The target was the HTH merR-type domain-containing protein of an Acidobacteriota bacterium.

Target sequence: MKKTYSTKRAAVKMGVSFRTLNRWLALGLIRPSMAIPIEGGRTLWRWTDADIAKGRKVKGAQKPGPKPRPKKYSKSS

Starting minibinder sequence: MPKLSKKQKERLIKEYGDNADELSEMIKENIEDGELSFSESELERIGKRAEYNPLSYLLYREYRKWLKKQ

Co-folded model of the target and the binder:
């Protein structure tokens, strides 16, 4: 069986926060390939390496948010 | 549906072979990473369903194991 990961571990592998990945999931921007329904309407979510690659593409398509820019890019003083 | 003994539950899981072992590891990981948790009432319901449902049995077993370690 191919290797799968929890959402928390998948987020690390994508280079995003757990909160960001859960937001993408809620917005329908990405889904894990394995969704095992369990009792009470709960779901066991598992991510594959292919899902992680998709997540990296989603990350790359995101516009920069309120994050500060990295170090100096023009001004020295 | 008749209630399953512990041995019957374990036998059903073995009949699914590697899928049962891999599913148990997936469940364990999601619980450990805080992505799968149950209230007391949810766990009680899962425990009752574990008497007839192999997936419910694996969920119940792994969650109870994790609780014992807390």
């Amino acid at each position: 069986m191919k290797k799968t990961y929890s959402t928390k571990r998948a987020a690390v592998k994508m280079g995003v926060s757990f909160r960001t990945l859960n937001r993408w999931l809620a917005l329908g921007l990405i889904r894990p390939s394995m969704a095992i329904p369990i009792e009470g309407g709960r779901t066991l979510w598992r991510w594959t390496d292919a899902d992680i690659a998709k997540g990296r593409k989603v990350k790359g398509a995101q516009k920069p948010g309120p994050k500060p820019r990295p170090k100096k890019y023009s001004k020295s003083s | 549906m008749p209630k399953l003994s512990k041995k019957q539950k374990e036998r059903l899981i073995k009949e699914y072979g590697d899928n049962a072992d891999e599913l148990s590891e997936m469940i364990k990981e999601n619980i450990e990473d805080g992505e799968l948790s149950f209230s007391e009432s949810e766990l009680e319901r899962i425990g009752k369903r574990a008497e007839y449902n192999p997936l419910s049995y694996l969920l119940y077993r792994e969650y109870r194991k994790w609780l014992k370690k807390q």

Every structure here was predicted, and every binding outcome was computed from those structures rather than measured.

Round 1 tried Ser37Arg/Glu42Lys/Ile46Tyr on the starting binder, the first parent, and the thing to know is that it left the predicted interaction about the same. Binder position 37 kept its hydrogen bond to target Arg42, made through the backbone. Lys42 replaced a salt bridge to that arginine with a like charge, while Tyr46 added contact with target Ile38 and a hydrogen bond to the backbone of target Glu39. Gain and loss may have cancelled, and the parent was kept.

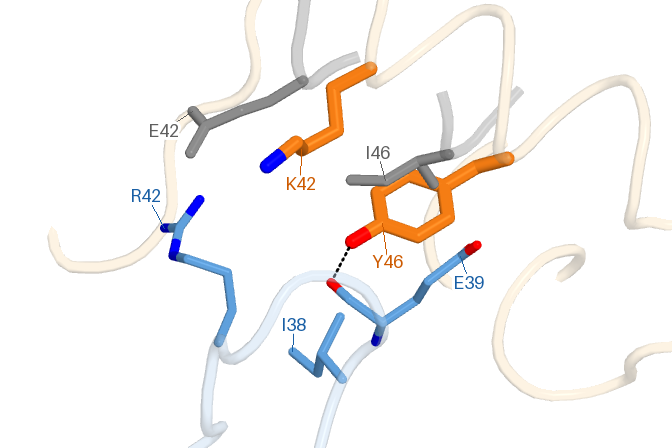
Ile46Tyr and Glu42Lys near target Ile38, Glu39 and Arg42, with old side chains gray, new ones orange and target residues blue. Each close-up shows one of several predicted models, with close polar atoms joined by dashes; the description keeps to bonds found in a majority of the models.

The status of Met26Glu in round 2 was lower predicted affinity than the parent. Binder Met26 had rested against target Met34 and Arg46, and the mutant could not be placed reliably. A carboxylate probably made a poor substitute for that nonpolar packing, even with an arginine nearby.

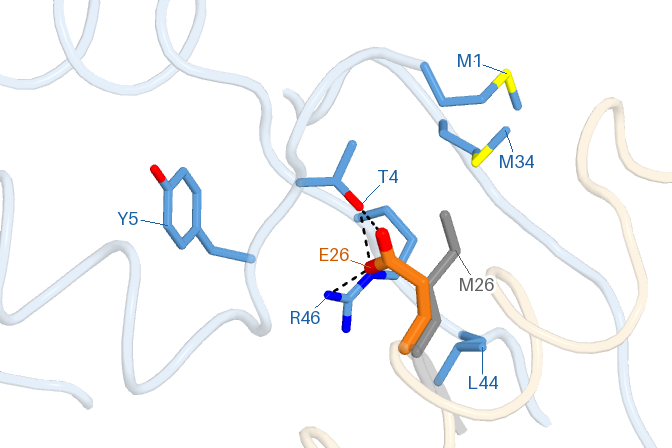
Met26Glu with target residues including Met34 and Arg46.

Relative to the parent, Ile27Val in round 3 gave an equivalent binder in the prediction. Both side chains only grazed target Leu44, so removing one methyl group apparently cost little.

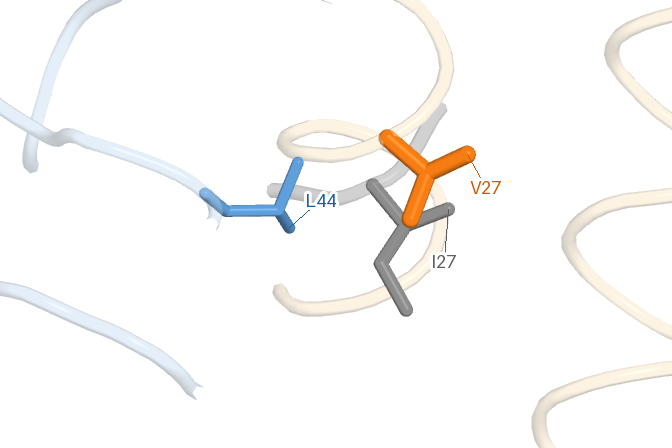
Ile27Val beside target Leu44.

Carrying Glu22Leu/Ile46Leu/Leu59Ile, the round 4 binder was expected to attach about as firmly as the parent. Binder positions 22 and 59 still lay against target Met1 and Ile38, respectively. Leu46 lost steady contact with target Glu39, which gained a hydrogen bond from binder Asn53. None of the three mutations was retained.

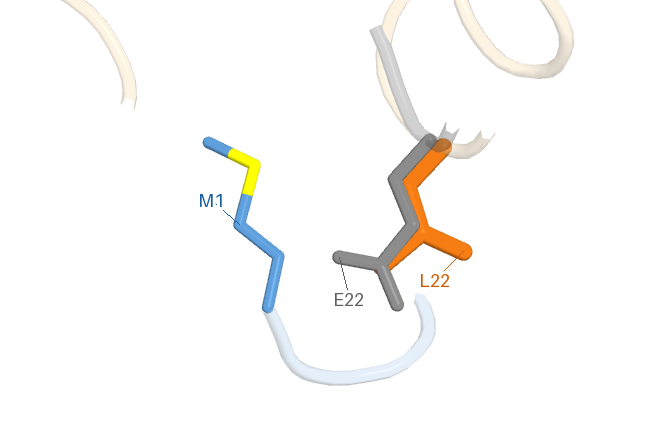
Glu22Leu beside target Met1.

Consider round 5, where Glu22Phe/Glu35Tyr/Leu59Lys greatly worsened predicted binding and left no dependable pose. Binder Glu35 had hydrogen-bonded to target Ser6 and the backbone of target Thr7 and Lys8, an arrangement a bulky tyrosine seemed unlikely to reproduce. Lys59 also put a charge where leucine had met target Ile38, so the blame could not be assigned to one mutation.

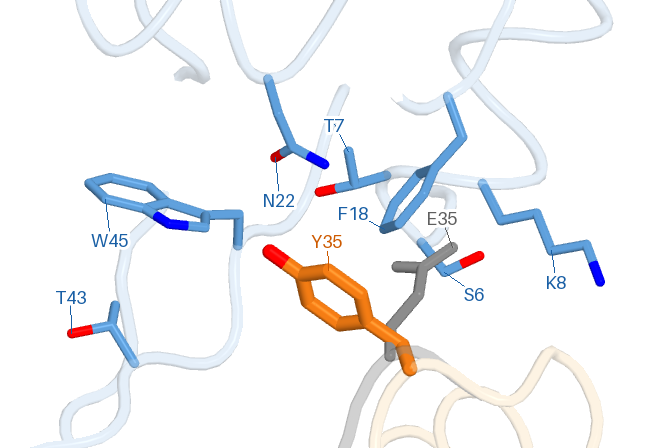
Glu35Tyr with target residues including Ser6, Thr7, Lys8 and Phe18.

Honestly, the Glu29Lys mutant of round 6 looked like a step backward in predicted binding. Binder Glu29, on helix 2, had formed salt bridges with target Arg9 and Arg46 and a hydrogen bond to the backbone of target Ser6. The mutant's placement was uncertain, but a positive charge between two arginines would plausibly turn attraction into repulsion.

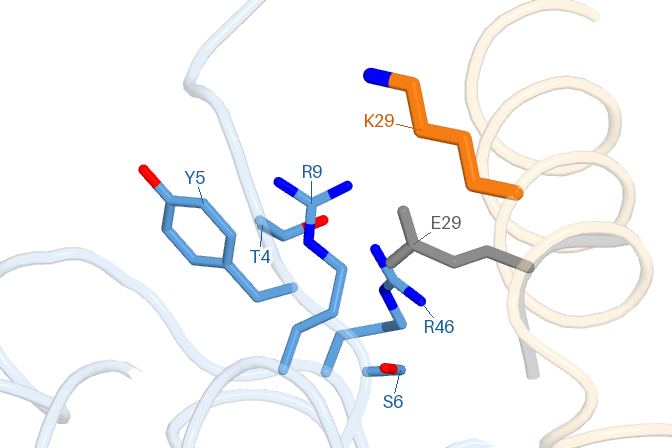
Glu29Lys with target Ser6, Arg9, Arg46 and their neighbors.

The main point about Glu29Leu/Ser37Leu/Leu59Met in round 7 was that it weakened the modelled interaction. Again no trustworthy pose emerged. Leucine could not bridge target Arg9 and Arg46, which suggested that losing the binder's acid was harmful even without reversing its charge, although the other two mutations may have contributed.

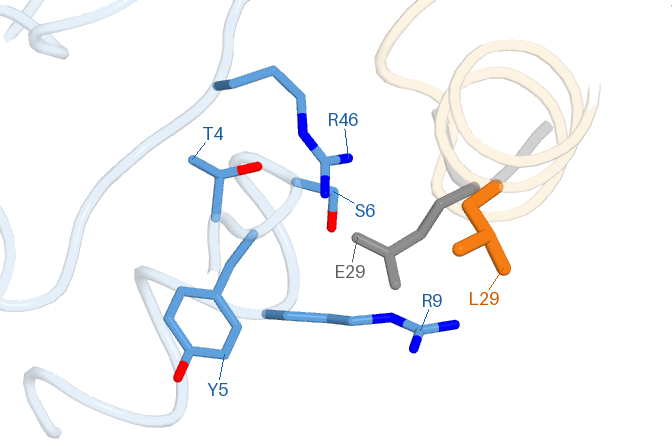
Glu29Leu laid onto the parent's pose, near target Ser6, Arg9 and Arg46.

In round 8, the status of Asp18Leu/Ile46Leu/Arg61Lys was greatly improved predicted affinity, and this design became the parent. In a binder loop, Asp18 had made no lasting contact, whereas Leu18 settled against target Met34. Leu46 only brushed target Glu39, position 61 had no steady partner before or after, and binder Leu55 lost its packing with target Ile38. The new hydrophobic contact at position 18 was the likeliest source of the gain, though no variant isolated it.

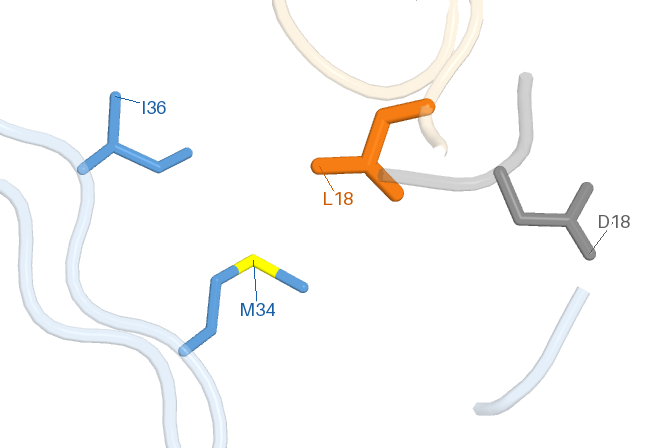
Asp18Leu near target Met34 and Ile36, with the old binder laid onto the new pose.

Relative to this new parent, Met26Ile/Glu29His/Ser37Gln in round 9 made a far poorer predicted binder, with no well-defined pose. It exchanged the flexible methionine lying on target Thr4, Met34 and Arg46 for a branched residue, and removed the acid between target Arg9 and Arg46. Both binder positions had already proved sensitive alone, so either could have driven the loss.

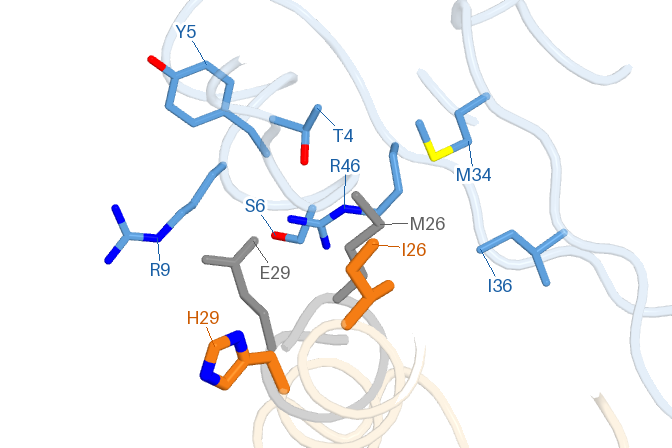
Met26Ile and Glu29His with target residues including Arg9, Met34 and Arg46.

Carrying Asn30Ile, the round 10 binder was predicted to attach far less firmly. Ile30 still touched target Leu44 but could not make the asparagine's hydrogen bond to target Arg46. Binder Met26 also lost its backbone hydrogen bond to that arginine and traded target Met34 for Ile36. One mutation thus appeared to disturb contacts a helical turn away.

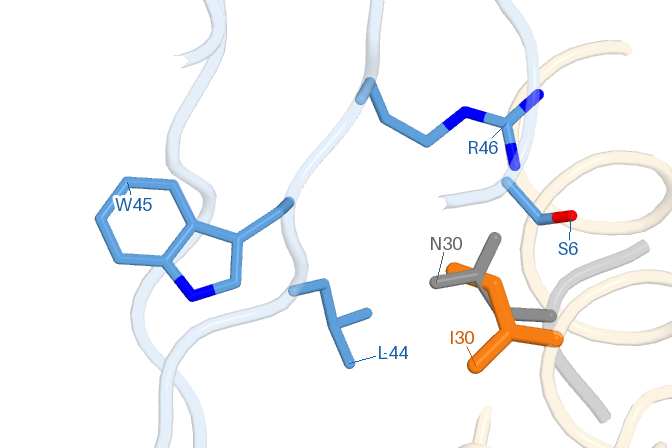
Asn30Ile among target Ser6, Leu44, Trp45 and Arg46.

Consider next Leu46Gln/Arg49Tyr/Leu55Asp, which in round 11 sharply worsened computed binding. Binder Arg49 had lain against target Glu39, with Leu46 skimming the same residue and Leu55 skimming target Ile36, Pro37 and Ile38. Removing a positive charge near an acid, or adding an acid beside a nonpolar strand, could each have hurt. Without a reliable mutant pose, both remained conjecture.

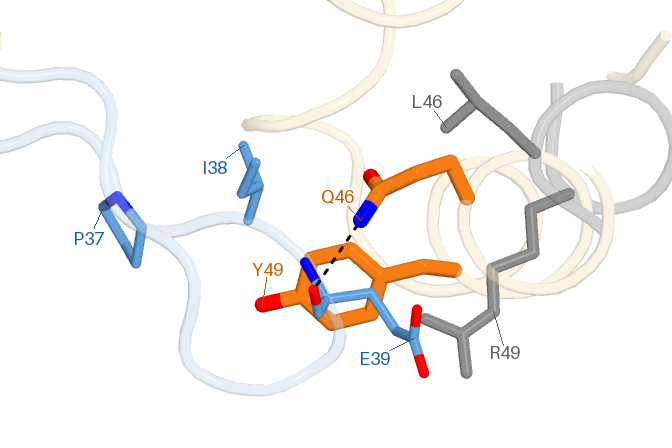
Leu46Gln and Arg49Tyr near target Pro37, Ile38 and Glu39.

Frankly, the Leu23Ile/Glu35Arg/Arg45His mutant of round 12 looked like a large step backward in the prediction. Binder Arg35 gave up the glutamate's contacts with target Ser6, Thr7, Lys8 and Phe18 for a hydrogen bond to target Asn22. The pose shifted, and binder Met26 and Glu29 lost hydrogen bonds too. Ile23 gained packing with target Ile36, and position 45 lost only a glancing contact, leaving Arg35 the main suspect.

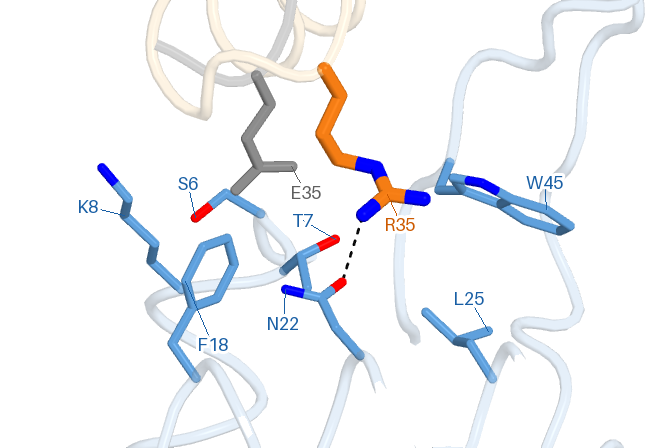
Glu35Arg with target residues including Ser6, Thr7, Lys8, Phe18 and Asn22.

The thing to know about Asn30Val/Asp33Glu/Glu35Thr in round 13 is that it left the predicted interaction roughly unchanged, so the parent stayed. Binder Glu33 kept a hydrogen bond to target Ser6 and added a backbone one to target Lys8, but lost the salt bridge to target Arg9. Thr35 retained only packing with target Lys8 and Phe18. As in round 10, binder positions 26 and 30 lost their hydrogen bonds to target Arg46, so those bonds were not always essential. The contacts did not explain why so many losses were tolerated.

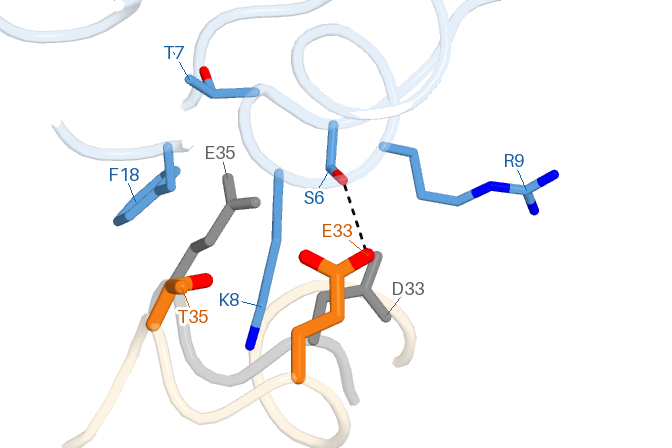
Glu35Thr and Asp33Glu among target Ser6, Thr7, Lys8, Arg9 and Phe18.

The status of Glu35Asp in round 14 was improved predicted affinity, making it the new parent. The shorter acid kept the hydrogen bonds to the backbone of target Thr7 and Lys8, stayed against target Phe18, and exchanged a hydrogen bond to target Ser6 for one to Thr7. Binder Met26 also reached target Met1. Carboxylates suit the exposed backbone amides at the start of a helix, and aspartate may have capped this target helix with less flexibility to give up.

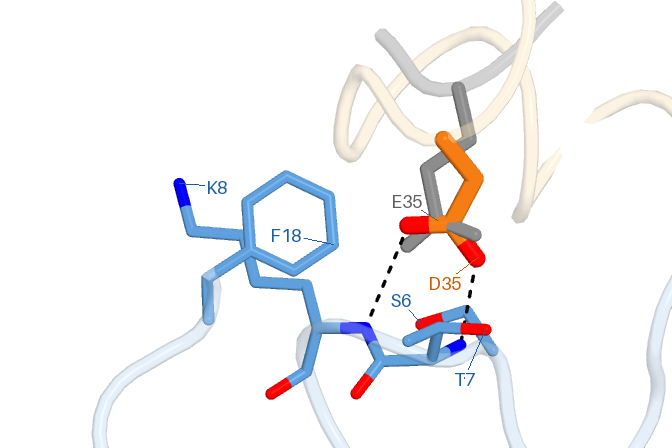
Glu35Asp among target Ser6, Thr7, Lys8 and Phe18.

Relative to that parent, Tyr16His in round 15 gave an equivalent predicted binder and was not kept. The smaller ring made only faint contact with target Ile36, where tyrosine had packed, suggesting that this contact contributed little.

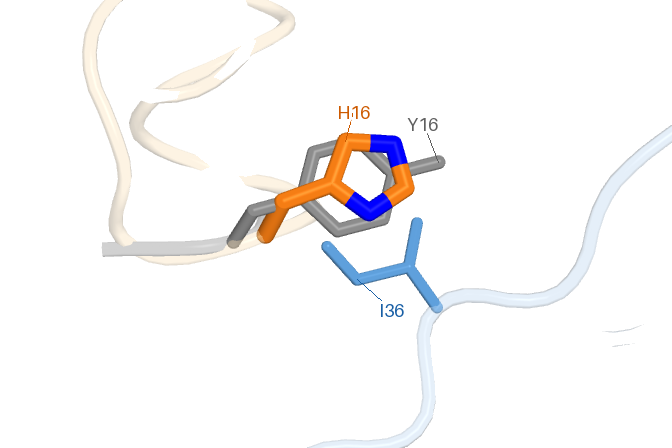
Tyr16His beside target Ile36.

Carrying Leu23Ala/Glu29Met/Asp35Glu, the round 16 binder was expected to attach much less firmly. Binder Met29 lay against target Tyr5, Ser6 and Arg9 but made neither the salt bridges nor the hydrogen bond of glutamate. Asp35Glu undid the round 14 gain, Ala23 lost a light touch on target Ile36, and binder Leu18 and Met26 both left target Met34. Several losses probably added together.

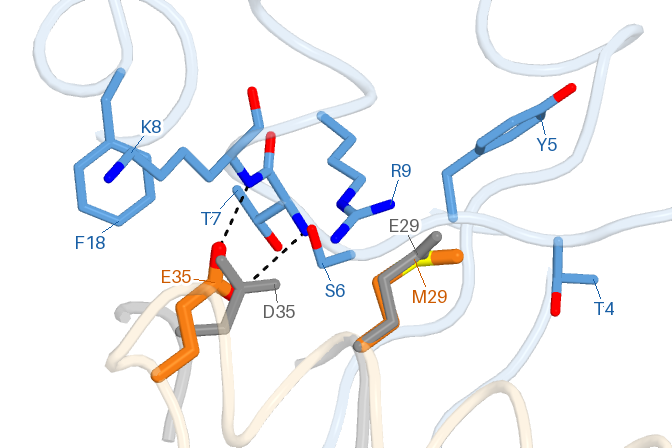
Glu29Met and Asp35Glu with target residues including Tyr5, Ser6, Thr7, Lys8 and Arg9.

The best design came from round 14. It carried Asp18Leu/Glu35Asp/Ile46Leu/Arg61Lys, had a confidently modelled interface, and was predicted to bind far better than the start.

Final sequence: MPKLSKKQKERLIKEYGLNADELSEMIKENIEDGDLSFSESELERLGKRAEYNPLSYLLYKEYRKWLKKQ

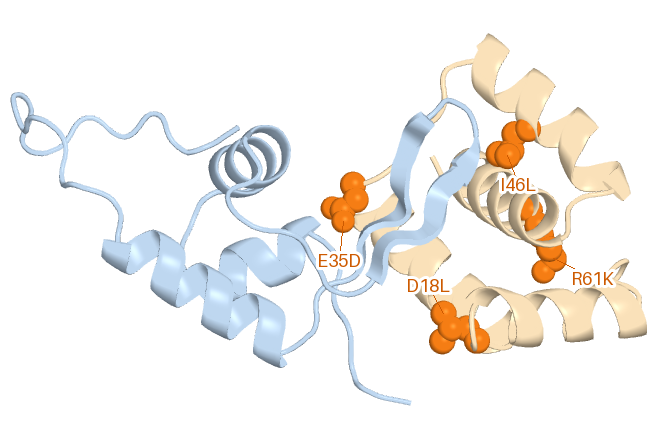
The whole final complex, with the target pale blue, the binder pale orange and side chains that differ from the start as orange spheres.

The predictions favored an interface carried by binder helix 2 and the loop after it. They preferred glutamate at position 29, between target Arg9 and Arg46, and aspartate at 35, against the backbone of target Thr7 and Lys8. Beside these acids they favored nonpolar cover for target Met34, from binder Met26 and probably Leu18. Binder Asn30 and Asp33 added polar contacts, though they were replaceable in one combination. Leucines at binder positions 36, 55 and 59 lined target Ile36 and Ile38, while positions 16, 22, 27, 37 and 46 tolerated some change.

The predictions disfavored every design lacking binder Glu29, as well as glutamate at 26 and isoleucine at 30. On weaker evidence from combined mutations, they also argued against large residues at 35 and charges at 55 or 59.